# Reading a minibinder's interface with a Bacteroidota virulence protein

The target is a virulence protein from Bacteroidota, or possibly one domain of it: MRASNNSKSKNSTDNHRSYFDWGRNMQVIRKGNGDIAMTESELVRFFDVSWRKLNYRLQTIIKSSNFHLNERGAGEEEIIKRGKTVSYLPLYPLPTIIALSFLLDSMEVHLFREYICERLQKPASVITPIFLLGNTNN

The starting design is a 75-residue minibinder: MARNYTKEERRRILSRAHTLAEVYEAMPEIKPSERFAAVFAAVLGVTSDELTNEQLDALVAVQDADLEMQDRAMA

Predicted starting complex, target first:
């Protein structure tokens, strides 16, 4: 006998997104099982800056980004009260978060920039054209 | 004030209020003002289309005041 998955309609909140957090010794860790997409409150906590500073810098990025569609592709998180969607929280994708980290000034922001730069300098382990293809992204 | 808010402004103002409420939850050492707590509680189950201009004015005012308070607490 084999157990199959329960049928499921995935229109409620799953953890479809990932976000950064701090682990032991101020190491950046990633939580969740999807693409990076963070709310403003998560960014305020993660970077340890005031909401006014964070929001002001976000608006600066949006105005200077030449209307890239990917800033709108992170989506929104719904706020639901008693089965009714009452509001939405914007989600910000990784490129926006990286850009934001260069406009803020806290110890957490400096540590995050080092984390990103180290990961970008890391050599690719193996690149084989054969199994490319398609969707083998991060 | 005799200002009509656009649909986009209504959504933004309400979304900002929910964002600020989540910021207070994320940083519990900074408490919301009593006025923000009262104004936000009154609109908690309300959509942006249901808000009155008076509620929108109140949300904007308490958000600005609470933002300044947060800046002082974190400076």
């Amino acid at each position: 006998m084999r157990a199959s998955n329960n049928s499921k309609s995935k229109n409620s909140t799953d953890n479809h997104r990932s976000y950064f957090d701090w682990g032991r010794n101020m190491q950046v860790i990633r939580k969740g099982n999807g693409d990076i997409a963070m709310t403003e409150s998560e960014l305020v906590r993660f970077f340890d800056v005031s909401w006014r500073k964070l929001n002001y810098r976000l608006q600066t990025i949006i105005k200077s980004s030449n209307f890239h569609l990917n800033e709108r592709g992170a989506g929104e998180e719904e706020i639901i009260k008693r089965g009714k969607t009452v509001s939405y929280l914007p989600l910000y994708p990784l490129p926006t978060i990286i850009a934001l980290s260069f406009l803020l000034d806290s110890m957490e922001v400096h540590l995050f920039r080092e984390y990103i730069c180290e990961r970008l300098q890391k050599p690719a382990s193996v690149i084989t054209p054969i199994f490319l293809l398609g969707n083998t992204n991060n | 004030m005799a200002r009509n808010y656009t649909k986009e402004e209504r959504r933004r103002i309400l979304s900002r209020a929910h964002t600020l409420a989540e910021v207070y939850e994320a940083m519990p050492e900074i408490k919301p003002s009593e006025r923000f707590a009262a104004v936000f509680a009154a609109v908690l189950g309300v959509t942006s289309d249901e808000l009155t201009n008076e509620q929108l004015d109140a949300l904007v005012a308490v958000q600005d005041a609470d933002l300044e308070m947060q800046d002082r607490a974190m400076a």

The target site has a helical part, including Val44, Arg45, Trp51 and Arg52, and a strand part, including Lys81, Lys84 and Ser87. The binder's first helix spans both. Its third helix lies against target residues Val49 to Arg52, and its loops reach Val44 and the two lysines.

All structures and binding effects here are computed estimates that only experiments could confirm. Each variant is built on and compared with the best design so far, called the template.

## The lysine-facing loop and the third helix

The first variant puts glutamate in place of Leu44, methionine in place of Leu67 and leucine in place of Met74. On the target, the old residues touch Lys81, the Trp51–Arg52 pair and the Val49–Ser50 pair, respectively. The predicted interface is better than that of the starting design, and this variant becomes the template.

Binder Glu44 now forms a salt bridge with Lys81, Met67 keeps the same partners, and Leu74 touches only Ser50. The new charge pair is a plausible cause, but three simultaneous swaps leave the credit unassigned.

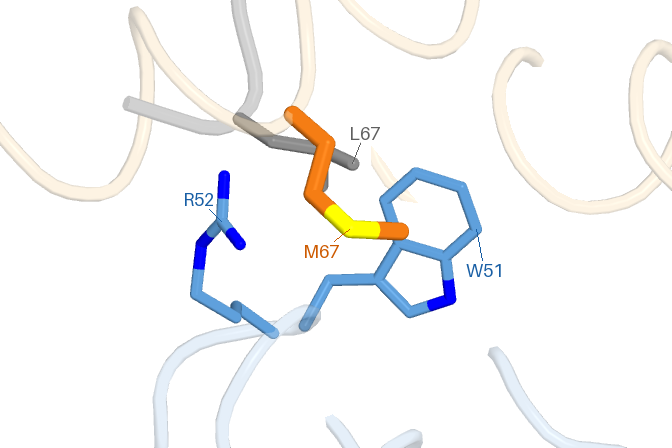
Methionine (orange) in place of binder Leu67 (gray), beside target Trp51 and Arg52 (blue). Only one of the repeated predictions is pictured each time, with dashes for its possible hydrogen bonds; the text follows the consensus of the predictions, so the two can differ.

Next come leucine in place of Glu44, methionine in place of Ser48 and valine in place of Met67. In the template, these positions respectively pair with target Lys81, graze Val86 and rest against Trp51 and Arg52. Together, the swaps greatly decrease predicted affinity. No reliable binding pose emerges, so contacts cannot tell us which swap is responsible.

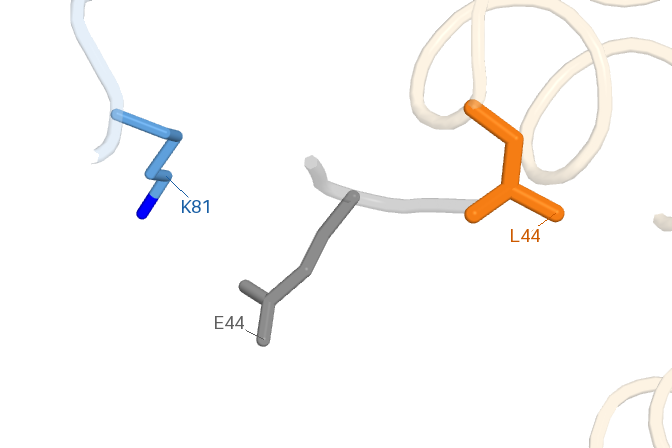
Leucine in place of binder Glu44 near target Lys81, overlaid on the earlier design's pose.

## The first helix at target Ser41

Another variant has glutamine in place of Glu22, which hydrogen-bonds to target Ser41 and sits near the negatively charged target Glu77. The swap boosts predicted affinity and is carried forward. Glutamine keeps the hydrogen bond, while binder Thr19 loses contact with target Trp51. An amide has nearly the shape of the acid without its charge, so the gain probably comes from relieving repulsion.

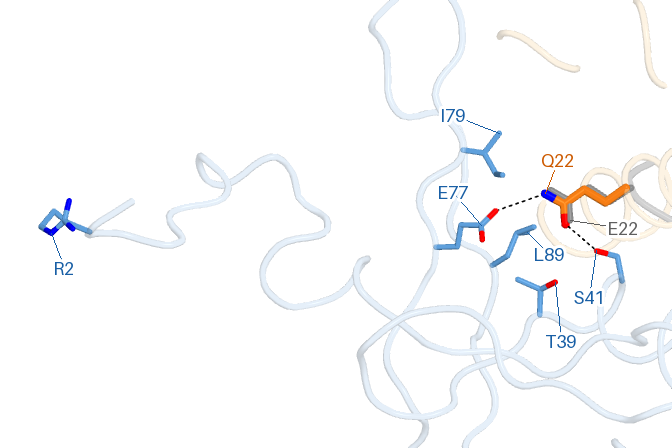
Glutamine in place of binder Glu22, with target Ser41, Glu77 and their neighbors.

## Around target Ser50, Trp51 and Arg52

Consider isoleucine in place of Met67, which lies against target Trp51 and Arg52. Here is what the swap does: it lowers predicted affinity. Both contacts survive, so they alone do not explain the loss. Isoleucine branches close to the backbone and may follow this surface less well than flexible methionine.

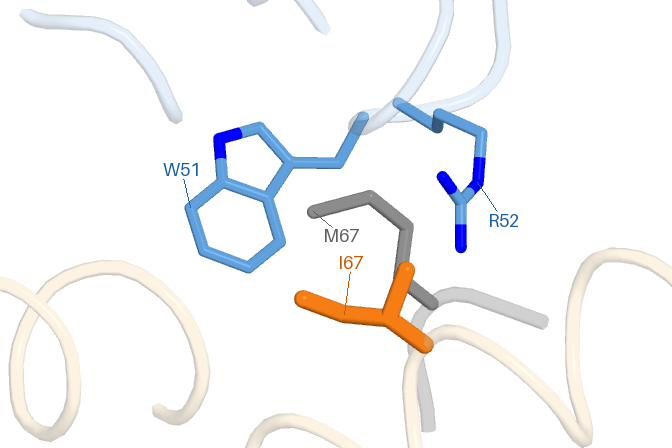
Isoleucine in place of binder Met67, beside target Trp51 and Arg52.

Aspartate in place of Met67 brings a short acid to the same two target residues. It appears strongly detrimental to predicted binding. Asp67 touches Trp51 but loses Arg52, forming no salt bridge despite the opposite charges. The likely cost is lost nonpolar packing, along with a charge partly shielded from water.

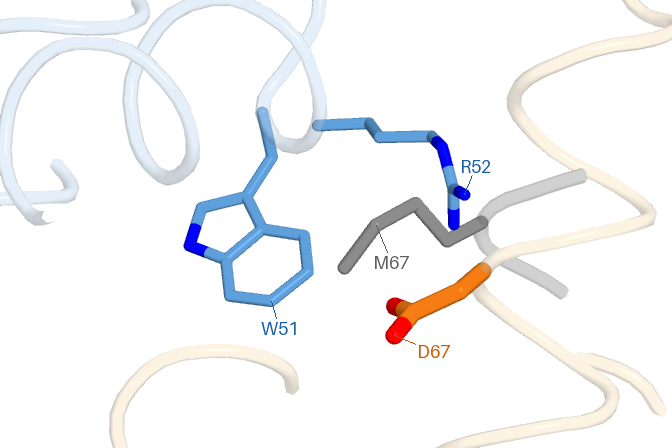
Aspartate in place of binder Met67, beside target Trp51 and Arg52.

Near the binder's end, valine goes in place of Leu74, which rests on target Ser50. The modelled interface is about as good as the template's, and leucine stays. Valine still reaches Ser50, suggesting that a smaller side chain is enough for this contact.

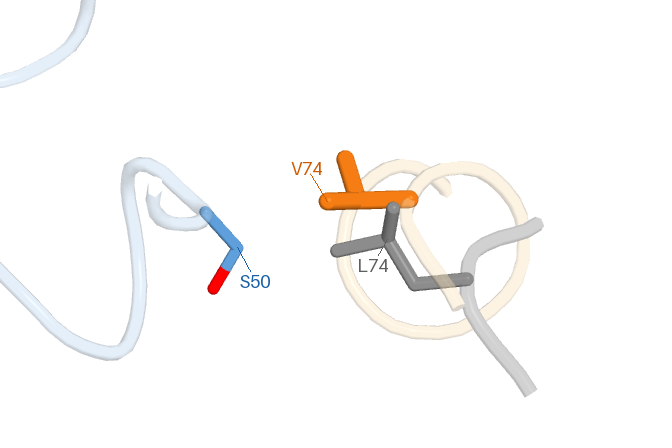
Valine in place of binder Leu74, next to target Ser50.

On the first helix, tryptophan goes in place of Leu20, which sits against target Trp51. This change sharply decreases the binder's expected affinity. Trp20 still touches Trp51, so no lost partner accounts for the drop. The large indole ring may simply fit poorly in a space that accommodates leucine.

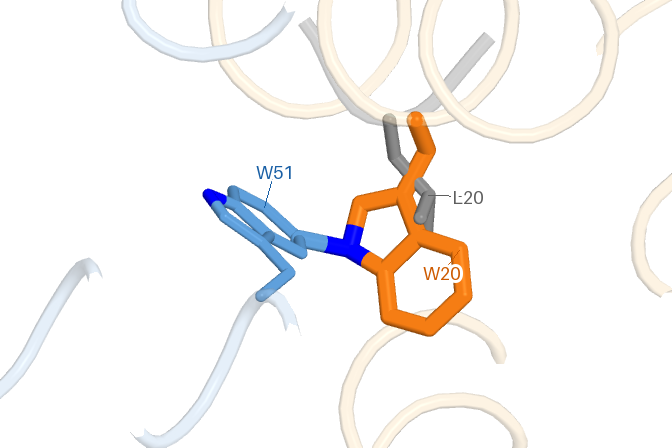
Tryptophan in place of binder Leu20, next to target Trp51.

One helical turn away, serine goes in place of Arg16, another neighbor of target Trp51. The swap leaves predicted affinity roughly intact and is not carried forward. Serine only grazes the ring, while binder Thr19 regains contact with it. Either the arginine contributes little or the threonine makes up the difference.

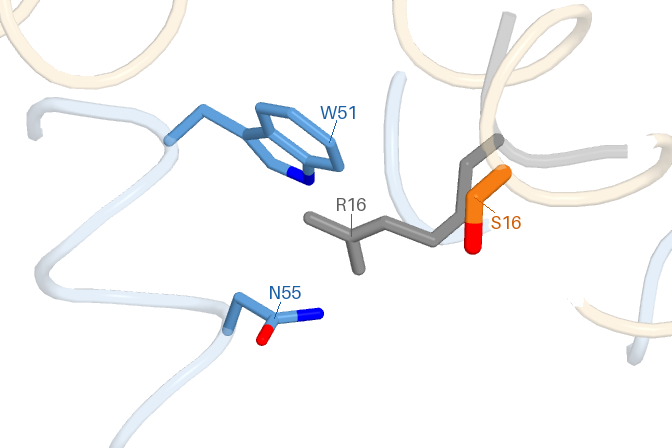
Serine in place of binder Arg16, with target Trp51 and Asn55.

Now take tryptophan in place of Asp71, which hydrogen-bonds to target Ser50 and lies against target Arg52 in a salt bridge. The effect is a steep fall in computed affinity. Trp71 still leans on Arg52, but both polar interactions are gone. Contact with an aromatic ring apparently cannot replace them.

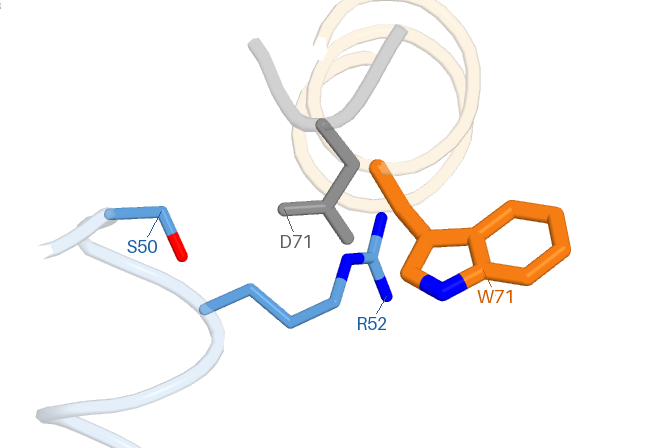
Tryptophan in place of binder Asp71, with target Ser50 and Arg52.

## The binder's loops and first helix

The next variant has tyrosine in place of Met27, a loop residue that touches target Arg45 in the current template. The swap appears beneficial to modelled binding and joins the template.

Tyr27 keeps the Arg45 contact and hydrogen-bonds to target Asp48 and the backbone of target Val44. Elsewhere, binder Thr19 meets target Trp51, binder Gln70 hydrogen-bonds to that residue's backbone, and binder Asp71 settles against target Ser50. The gain could come from the ring, its hydroxyl or these wider adjustments.

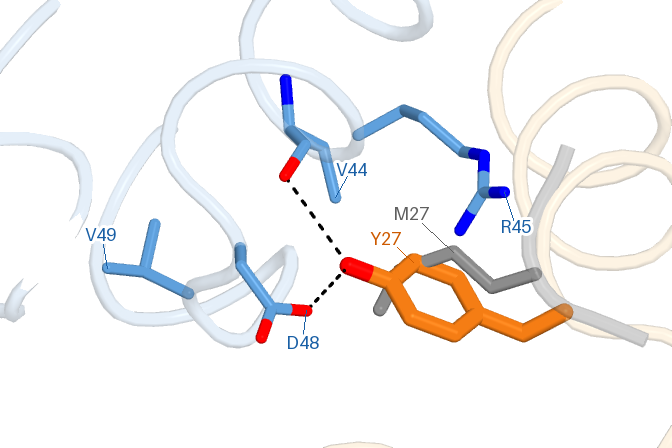
Tyrosine in place of binder Met27, among target Val44, Arg45, Asp48 and Val49.

Lysine in place of Val46 alters a loop residue that only brushes target Lys84 and Val86. The predicted interface is about equal to the template's, so valine stays. Lys46 makes only glancing contact with Val86, and the position is probably too peripheral for its new charge to matter.

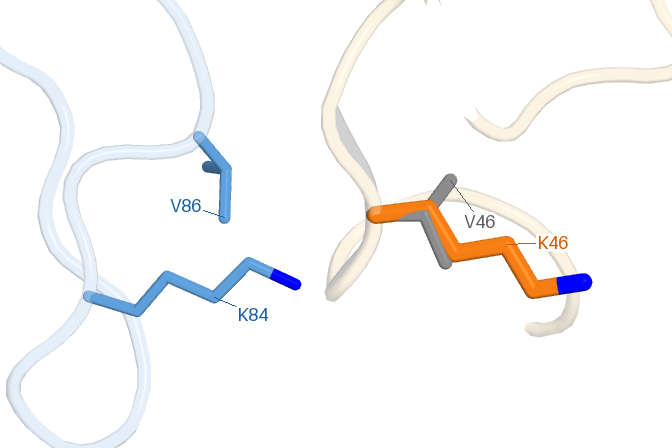
Lysine in place of binder Val46, near target Lys84 and Val86.

One variant combines phenylalanine in place of Leu20, leucine in place of Ala26 and leucine in place of Glu50. On the target, the old residues respectively touch Trp51, touch Arg45 and form a salt bridge with Lys84. These changes greatly decrease predicted affinity.

Phe20 stays on Trp51, Leu26 meets target Ser41, and Leu50 finds no stable partner. Binder Val23 loses target Val44, and binder Tyr27 and Gln70 lose their hydrogen bonds to the target backbone, although Gln70 now rests on Trp51 and binder Thr47 on target Val86. Added bulk may shift the first helix, and the missing salt bridge may also hurt, but these effects cannot be separated.

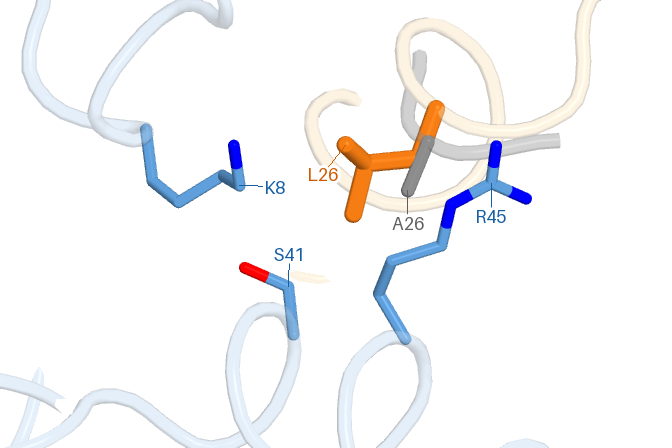
Leucine in place of binder Ala26, with target Lys8, Ser41 and Arg45.

Next is leucine in place of Tyr27, which lies against target Arg45 and hydrogen-bonds to target Val44 and Asp48. The swap compromises expected affinity. Leucine touches only Val44, while binder Gln70 loses its bond to target Trp51 and binder Asp71 its packing against target Ser50. This variant removes both ring and hydroxyl, so either might be what is missed.

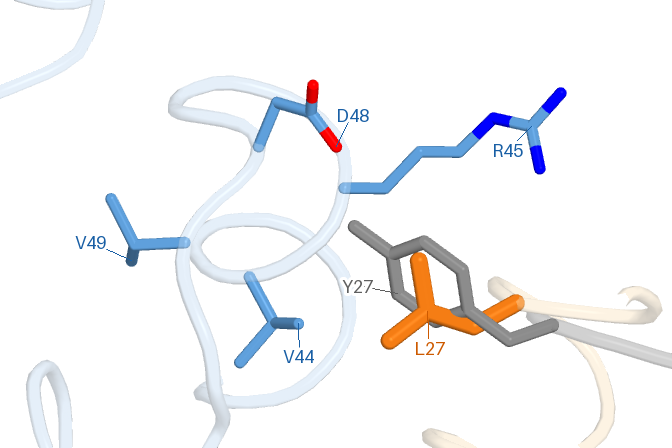
Leucine in place of binder Tyr27, among target Val44, Arg45, Asp48 and Val49.

## Along the target's strands

Threonine in place of His18 changes a first-helix residue that rests on target Ile79 and Ser87. The result is lower predicted affinity. Thr18 hydrogen-bonds to Ser87 and touches target Leu89, but leaves Ile79. Binder Arg11 gains contact with target Tyr88, while binder Leu14, Thr19 and Gln70 lose interactions with target Ser87, Glu40 and Trp51, respectively. The new hydrogen bond seems too little to offset these losses.

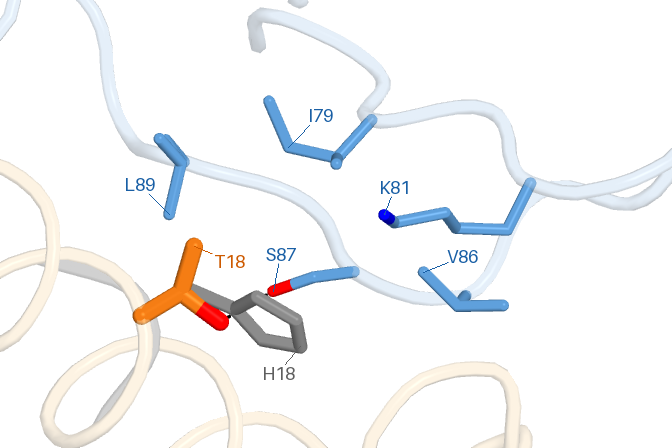
Threonine in place of binder His18, with target Ile79, Ser87, Leu89 and their neighbors.

Aspartate in place of Glu44 shortens the acid paired with target Lys81. This appears largely inconsequential for predicted binding, and glutamate stays. Asp44 keeps the salt bridge and also nestles against the lysine, suggesting that this loop accommodates an acid of either length.

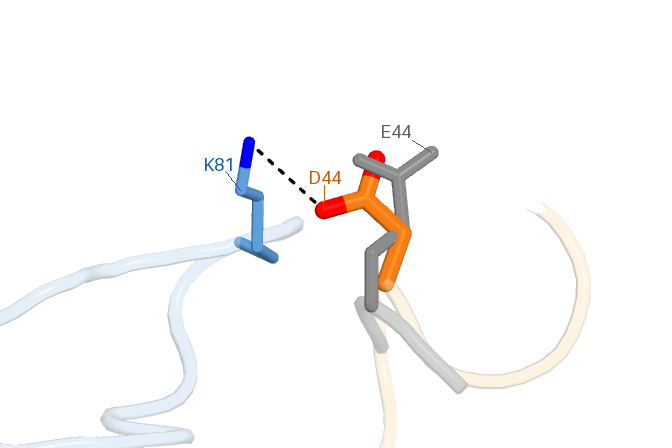
Aspartate in place of binder Glu44, next to target Lys81.

## Across the target's helical face

Tryptophan in place of Met67 enlarges the side chain lying against target Trp51 and Arg52. The computed interface is worse than the template's. Trp67 retains both partners, but binder Gln70 loses its hydrogen bond to the Trp51 backbone. The rigid ring may nudge the third helix out of position. Along with isoleucine and aspartate, this points to a preference for a flexible, nonpolar chain.

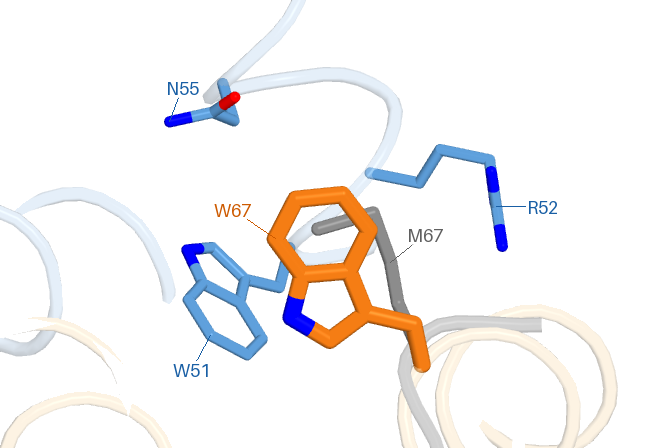
Tryptophan in place of binder Met67, with target Trp51, Arg52 and Asn55.

Tyrosine in place of Gln22 replaces the binder's hydrogen-bonding partner for target Ser41. The swap essentially spares predicted affinity, and glutamine stays. Tyr22 trades the bond for contact with target Leu89, and binder Arg11 meets target Tyr88. That two such different neutral residues fare alike supports the idea that glutamate's charge is the liability here.

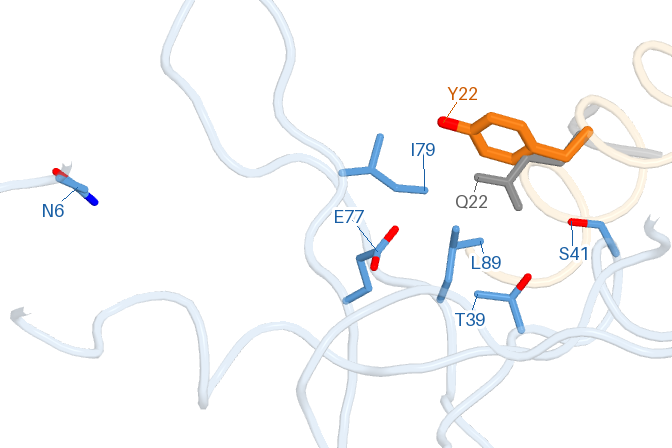
Tyrosine in place of binder Gln22, with target Ser41, Glu77, Leu89 and their neighbors.

Phenylalanine in place of Tyr27 removes the hydroxyl from a residue that touches target Arg45 and hydrogen-bonds to target Val44 and Asp48. Here is what that does: it raises predicted affinity, and the variant becomes the template.

Phe27 lies against both Val44 and Arg45, and the backbone of binder Ala26 gains a hydrogen bond to Arg45. Since tyrosine outranks methionine and leucine, the ring is probably the useful feature. A hydroxyl must give up bonds to water before bonding to a target, so its hydrogen bonds need not bring a net gain.

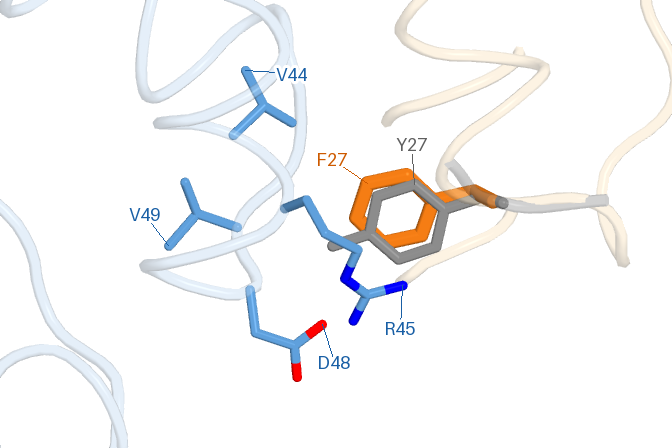
Phenylalanine in place of binder Tyr27, among target Val44, Arg45, Asp48 and Val49.

Glutamate in place of Asp71 lengthens the acid that hydrogen-bonds to target Ser50 and pairs with target Arg52. It appears detrimental to modelled binding. Glu71 touches both and keeps the salt bridge, but the hydrogen bond disappears, as does a salt bridge from binder Glu68 to Arg52. A new one between binder Arg11 and target Glu76 evidently does not compensate. Aspartate's shorter reach seems to matter as well as its charge.

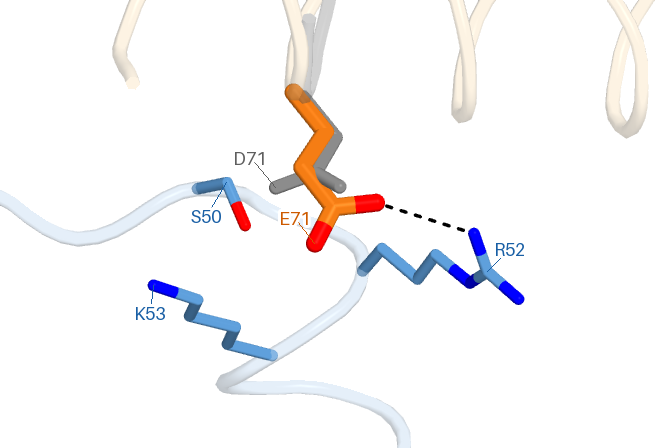
Glutamate in place of binder Asp71, with target Ser50, Arg52 and Lys53.

## The interface as a whole

The best design of the series, predicted to bind far better than the start, is: MARNYTKEERRRILSRAHTLAQVYEAFPEIKPSERFAAVFAAVEGVTSDELTNEQLDALVAVQDADMEMQDRALA

It carries glutamine in place of Glu22, phenylalanine in place of Met27, glutamate in place of Leu44, methionine in place of Leu67 and leucine in place of Met74.

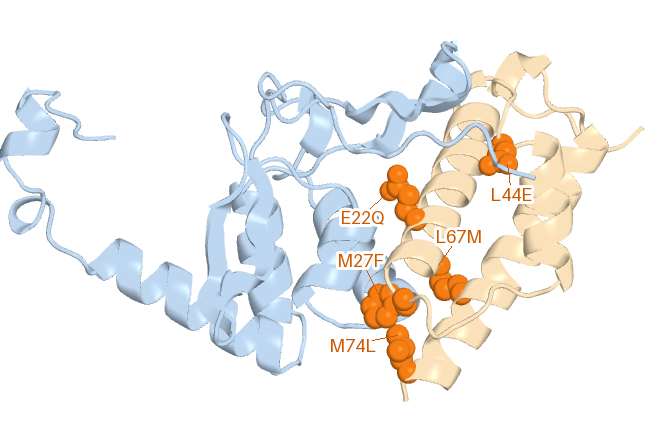
The whole final complex, with the target pale blue, the binder pale orange and side chains that differ from the start as orange spheres.

The predictions favor a binder that surrounds target Trp51 with medium-sized nonpolar side chains, namely leucine at 20 and methionine at 67. They favor aspartate at binder position 71, engaging target Ser50 and Arg52 together, and an aromatic ring at 27, preferably phenylalanine, against target Val44 and Arg45. Binder position 22 does better uncharged near target Glu77, and histidine is preferred to threonine at 18. Acids at binder positions 44 and 50 complement target Lys81 and Lys84, although no variant isolates the value of either charge.

Binder positions 16, 46 and 74 each tolerate the swap tested alone there. The predictions argue against tryptophan at 20, 67 or 71, isoleucine or aspartate at 67, and even a slightly longer acid at 71.